Student: The target is an AraC family transcriptional regulator from Fimbriimonas ginsengisoli.

Target sequence: MNVLDRMIGAHYEGMKQILDRCEGLTEVQLDRPVSGYYDPLAWMSQHQTLRSLLRHTTGASDAPVNEQTVQLFRASLDKSYQELRETIATYEREKMWDMTFVDADCDPPMVFSYGGWIGHVLVFHNYRRIACMMALAQLGVSGLKYFDPIDFQG

Starting minibinder: MFRSSRRRDEGAIRLRARARSGEDFDEKYERVLAFMRRMQPERIGDVELAVDGKTIYVRARPKERLYREAKREIIDFLEDLGFEVEDES

Here is the predicted structure of the unmutated complex.
């Protein structure tokens, strides 16, 4: 198990714990802006909400807003975790870390390495997962613990 | 799979809806979500919502042909629920 497997595994376990604590929150609570948080890559950068953070951290980004429930986020998390494990295994096996691709959805289009893209995903996963914890704390949820990659056992 | 977005506000409907009364806000918000379900993605495109106090922030990106109709439908629905709507688009 390499560093990347430990990072994605810790994110998976951490998000499961966060989603457990999101059970029973109201729609208004899910859509409350996280105070003091700024996300320059998100659509509503100054009004980031727990729901939007859950969407990004679980891989449910294509789901319509009205379908973005904790149940959907759990299913999305399970699916995205397996896909990310397979993707990382493929990049390692095929020696793709320094290979590049064009992201034509950027304006202007940008060239990224596969390794850089995985690094981007993992760094933003951790950043946004911590923001989820901040959002829950601001809603009065206590006892959350950060799931550290050093503690991931597989 | 996981992607950043840098251009999501281009051509977006941007609304701010203030509650005239705080009564039944949670129930009204759930009706807003139900409305968005009936409309997305065919009528109003991609949508994000935020609630700050008794104010709802709406961003939607319908197809260009549907922009004016989508905006009017969203505004009319919010006003019928008793919100005062400001168009920030």
């Amino acid at each position: 198990m390499n560093v990347l497997d430990r990072m994605i595994g810790a994110h998976y376990e951490g998000m499961k714990q966060i989603l457990d604590r999101c059970e029973g929150l109201t729609e208004v609570q899910l859509d409350r802006p996280v105070s003091g948080y700024y996300d320059p890559l998100a659509w509503m950068s100054q009004h980031q909400t727990l729901r939007s953070l859950l969407r990004h951290t679980t891989g449910a980004s294509d789901a319509p807003v009205n379908e973005q429930t904790v149940q959907l986020f759990r299913a999305s998390l399970d699916k995205s975790y397996q896909e990310l494990r397979e993707t990382i295994a493929t990049y390692e096996r095929e020696k793709m870390w320094d290979m590049t691709f064009v992201d034509a959805d950027c304006d202007p289009p940008m060239v990224f390495s596969y390794g850089g893209w995985i690094g981007h995903v993992l760094v933003f996963h951790n950043y946004r997962r911590i923001a989820c914890m901040m959002a829950l704390a601001q809603l009065g949820v206590s006892g959350l613990k950060y799931f550290d990659p050093i503690d991931f056992q597989g | 799979m996981f992607r950043s977005s840098r251009r999501r506000d281009e051509g977006a409907i941007r609304l701010r809806a203030r509650a005239r009364s705080g009564e039944d806000f949670d129930e009204k918000y759930e009706r807003v979500l139900a409305f968005m379900r009936r409309m997305q993605p065919e009528r109003i495109g991609d949508v994000e919502l935020a609630v700050d106090g008794k104010t709802i922030y709406v961003r939607a990106r319908p197809k260009e042909r549907l922009y004016r109709e989508a905006k009017r439908e969203i505004i009319d629905f919010l006003e019928d629920l008793g919100f005062e709507v400001e168009d920030e688009s």

All structures and binding effects here are computed predictions, not measurements.

The first round is F25E+E48R. Binder F25 has no steady target contact, while E48 rests against target W43 and M44 and forms a salt bridge with R55. Is the variant predicted to bind more strongly?

Tutor: No, far more weakly, with no reliable pose. Arginine may repel target R55, but F25E could also contribute.

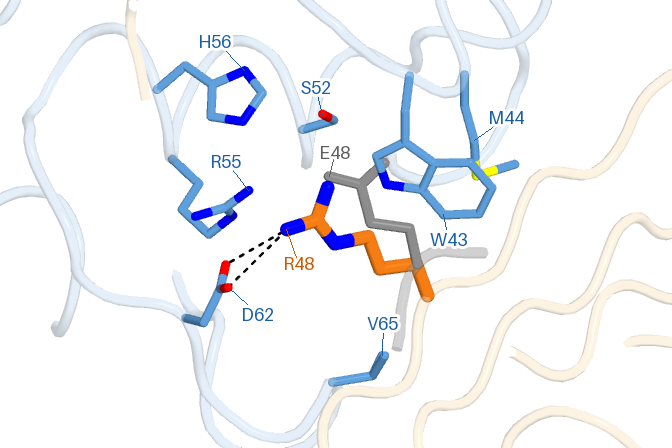
E48R near target W43, M44 and R55, with the old side chain gray, the new one orange and target residues blue. Throughout, dashed lines are the polar contacts of just the one model drawn; only those that persist from model to model count as bonds in the text.

Student: Binder V51, in strand 2, makes a backbone hydrogen bond with target D31. Does V51A gain or lose affinity?

Tutor: It gains predicted affinity and becomes the current lead. The bond persists, so contacts don't explain the gain; perhaps a smaller side chain fits more easily.

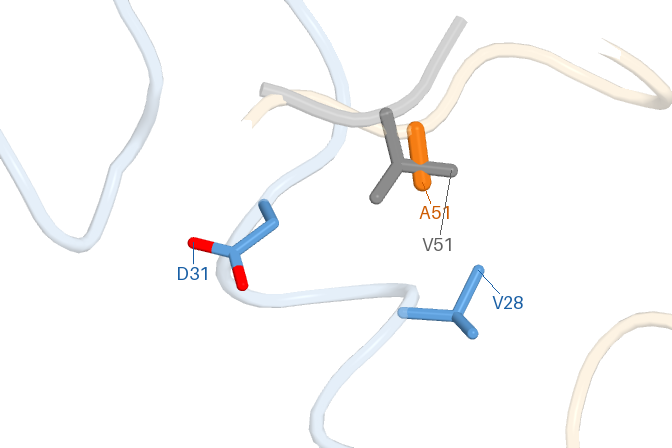
V51A beside target V28 and D31.

Student: Its neighbor A50 lies against target P33. Does A50M improve affinity?

Tutor: No, predicted affinity drops sharply, and the pose is uncertain. Methionine may be too large here.

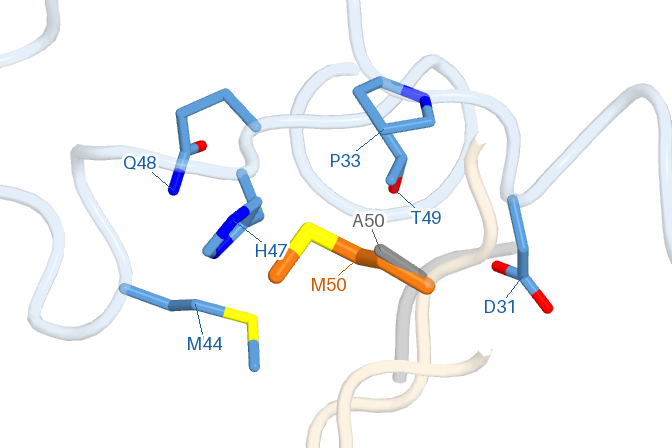
A50M, laid onto the earlier pose, near target P33 and T49.

Student: Binder loop residue S5 has no consistent partner. Does S5F weaken binding?

Tutor: It is predicted to strengthen it, so we keep it. F5 meets target H120, plausibly burying surface that serine cannot, and binder E48 gains a hydrogen bond to target S52.

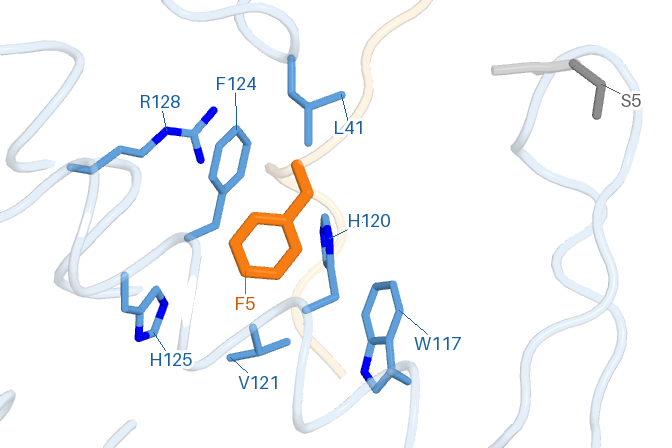
S5F near target L41 and H120, with the old binder laid onto the new pose.

Student: In strand 2, L49 grazes target D31, M44 and T49, and A51 holds the backbone bond to D31. Is L49F+A51T predicted to bind more strongly?

Tutor: No, more weakly. F49 reaches target V65, and T51 adds V28 while keeping the bond, but the pose shifts and several contacts with target W43 disappear. Added bulk from either mutation may displace the strand.

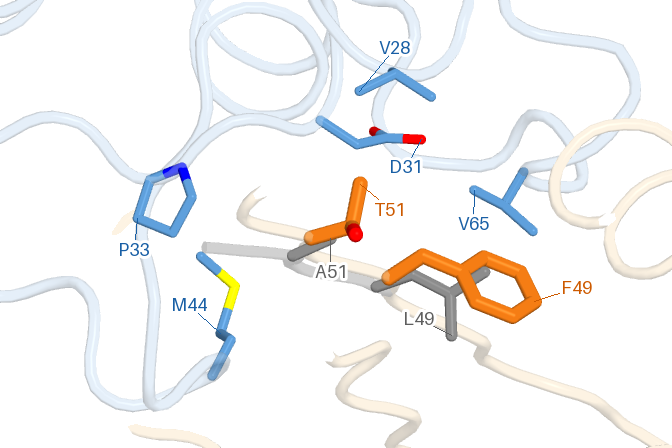
L49F+A51T among target V28, D31 and V65.

Student: Back at binder A50, against target P33, does A50L gain or lose affinity?

Tutor: It loses a great deal of predicted affinity. Leucine meets target T49 instead, the binder shifts, and its F2 leaves target V121 and H125. Together with methionine, this suggests there is little room here.

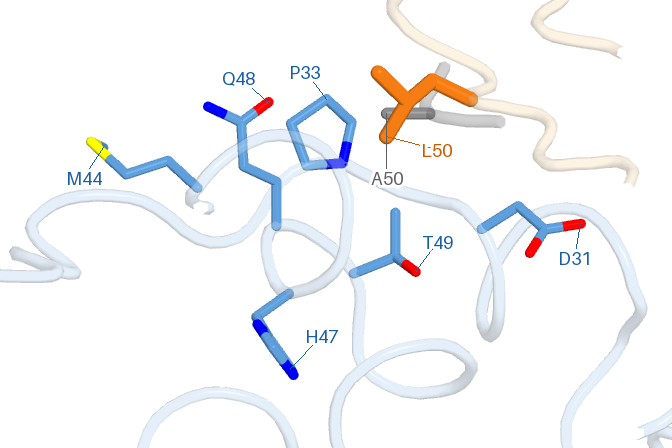
A50L near target P33 and T49.

Student: Binder loop residue R3 forms a salt bridge with target D105. Does R3Y improve affinity?

Tutor: No, modelled affinity drops. Tyrosine settles against target L41 and H120 in a shifted pose, apparently a poor exchange for the charge pair.

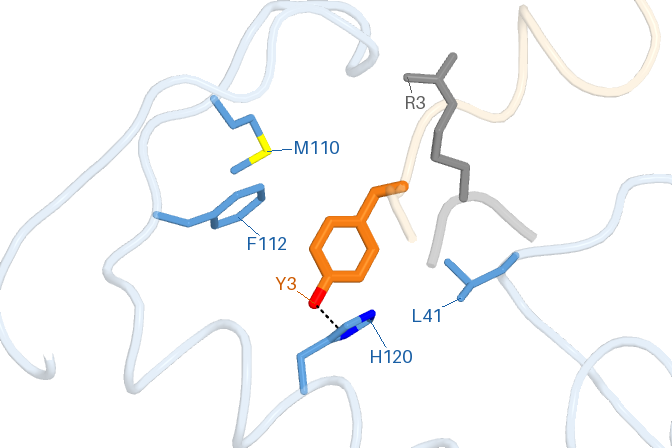
R3Y near target L41 and H120, with the old binder laid onto the new pose.

Student: L33, in binder helix 1, touches target E27. Does L33F weaken binding?

Tutor: Yes, greatly, in the prediction. The ring touches target E27, R51, V65 and N66, but binder D9 and E48 lose their contacts with target W43. Extra bulk here may disturb the fit elsewhere.

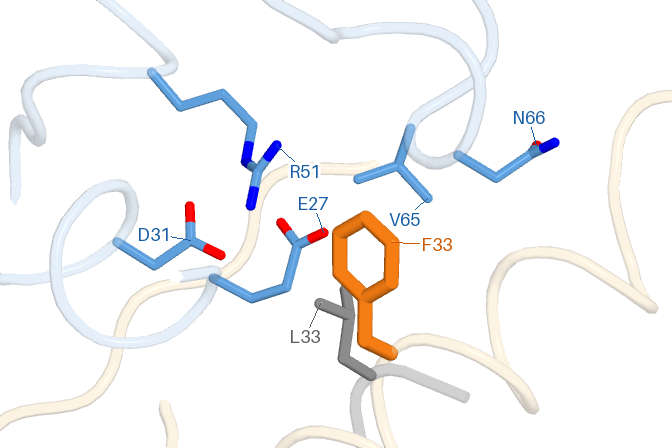
L33F among target E27, R51, V65 and N66.

Student: Binder F2, in the N-terminal loop, nestles against target V121 and H125. Is F2T predicted to bind more strongly?

Tutor: No, more weakly. Threonine finds no lasting contact, though binder M1 reaches target V121. That patch probably needs a larger hydrophobic group.

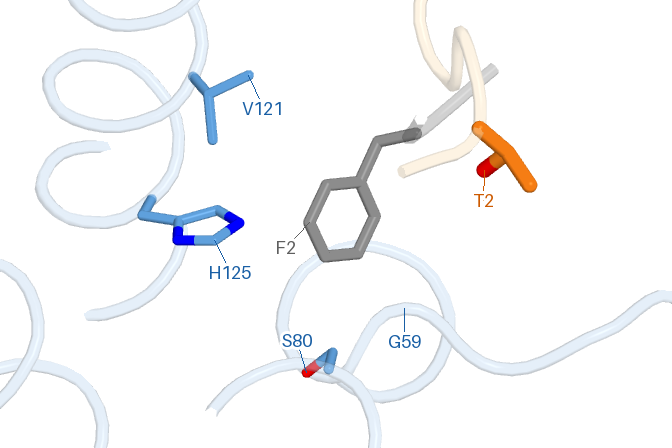
F2T near target V121 and H125.

Student: E30, in binder helix 1, has no steady contact in the current lead. Does E30L gain or lose affinity?

Tutor: The prediction is a large loss. Leucine touches target E27, while binder R3's salt bridge to target D105 and E48's bond to target S52 vanish. The local contact doesn't explain those losses.

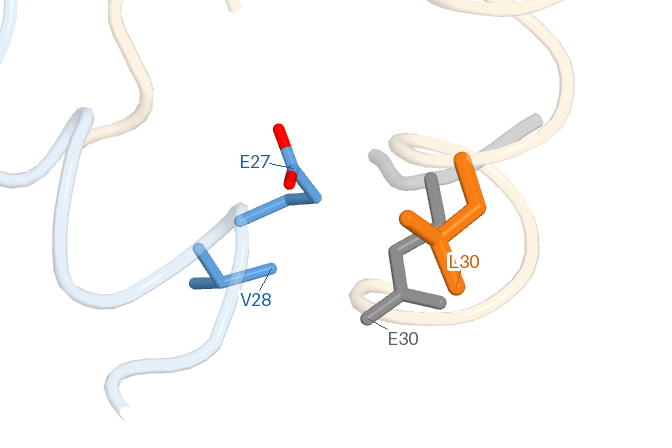
E30L beside target E27 and V28.

Student: Binder loop residue E10 sits near the like-charged target D107, and V47, in strand 2, touches target V65. Does E10R+V47W improve affinity?

Tutor: Yes, predicted affinity improves, making this the current lead. W47 spreads across target P64, N66 and E67, and binder R37 gains a hydrogen bond to N66's backbone. R10 has no steady partner. Broader packing, relief of charge repulsion, or both could be responsible.

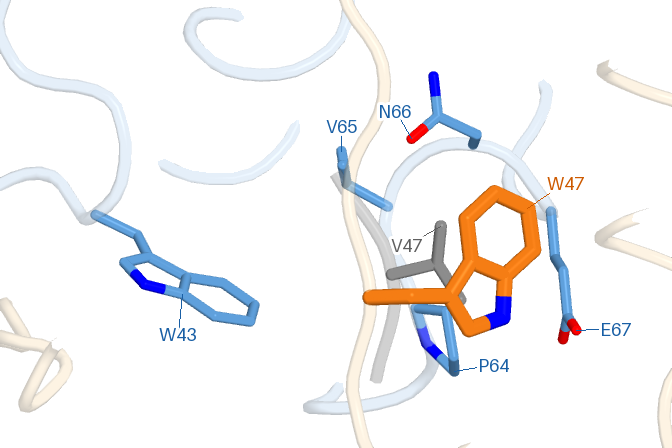
V47W beside target P64, V65, N66 and E67.

Student: Binder Y29, in helix 1, contacts target V28 and hydrogen-bonds to D31, while W47 covers target P64, N66 and E67. Does Y29N+W47Q weaken binding?

Tutor: Yes, the predicted binding is far weaker. N29 loses contact, Q47 touches target V65, and the pose shifts. Losing aromatic surface probably hurts, though the two effects can't be separated.

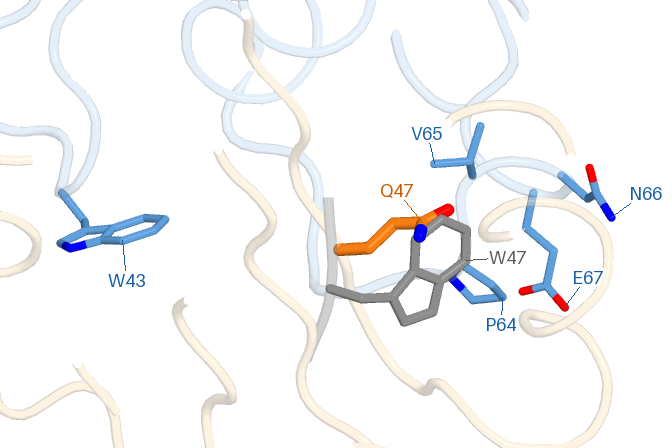
W47Q near target P64, V65 and N66.

Student: Binder loop residue R8 just brushes target W43, and D26, in helix 1, touches target V28. Is R8M+D26L predicted to bind more strongly?

Tutor: No, much more weakly, and no dependable pose emerges. Both mutations replace charged groups with greasy ones, but these modest contacts don't explain so large a drop.

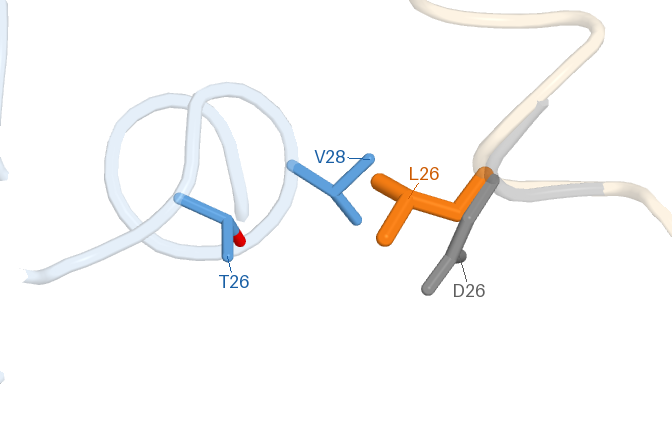
D26L, laid onto the earlier pose, near target T26 and V28.

Student: Binder F5 now only skims target L41, while W47 lies on target P64, N66 and E67. Does reverting both, F5S+W47V, gain or lose affinity?

Tutor: It loses predicted affinity. S5 grazes target D105 and C106, V47 grazes W43, and binder R37's bond to target N66 goes. With R10 still present, this suggests that at least one of the two rings helps.

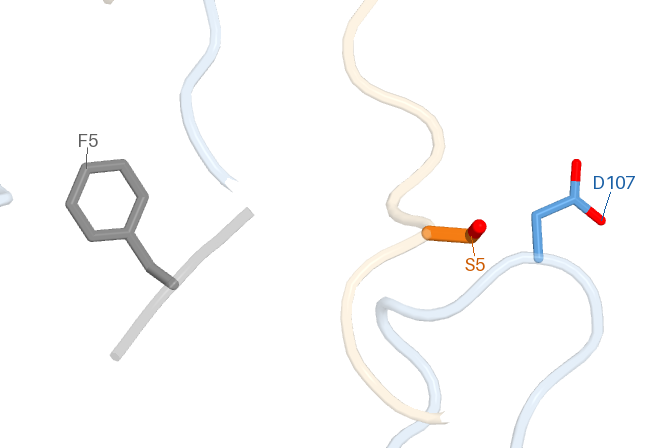
F5S near target D107, with the old binder laid onto the new pose.

Student: Binder L33 touches target E27 and N66, and Y57, in strand 3, rests on target M44 and H47. Does L33H+Y57S improve affinity?

Tutor: No, computed affinity falls steeply, leaving no trustworthy pose. Histidine may fit poorly at 33, as phenylalanine seemed to, and serine probably cannot replace tyrosine's packing. Either could be responsible.

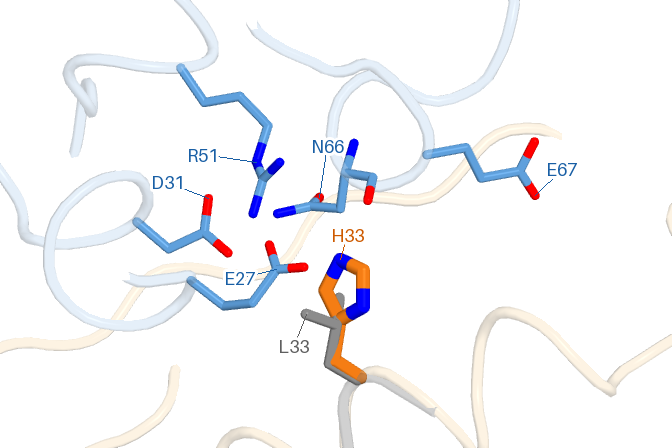
L33H, laid onto the earlier pose, near target E27 and N66.

Student: Which design comes out best?

Tutor: The one carrying S5F+E10R+V47W+V51A. It is predicted to bind far better than the start, with a confidently modelled interface.

Final sequence: MFRSFRRRDRGAIRLRARARSGEDFDEKYERVLAFMRRMQPERIGDWELAADGKTIYVRARPKERLYREAKREIIDFLEDLGFEVEDES

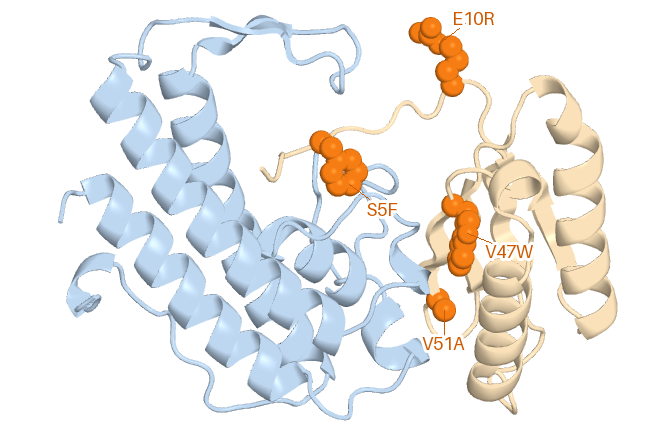
The final complex, with the target pale blue, the binder pale orange and side chains that differ from the start as orange spheres.

Student: What does this target want from a binder?

Tutor: In the binder's N-terminal loop, the predictions favor a large hydrophobic residue at 2 against target V121 and H125, and a positive charge at 3 for target D103 and D105. They prefer phenylalanine to serine at 5, although its contacts vary.

Along strand 2, they favor alanine at 50 against target P33 and at 51, where the backbone bonds to target D31. Leucine at 33 fares better than phenylalanine beside target E27.

With less certainty, because these mutations come in pairs, they favor tryptophan at 47 over target P64, N66 and E67, tyrosines at 29 and 57, glutamate at 48, and arginine over glutamate at 10. Target W43 is a hub, met by binder D9, D46, E48, R59 and R61.

The predictions disfavor bulk at binder position 50, leucine at 30, and new local contacts that come at the cost of the established ones around target W43.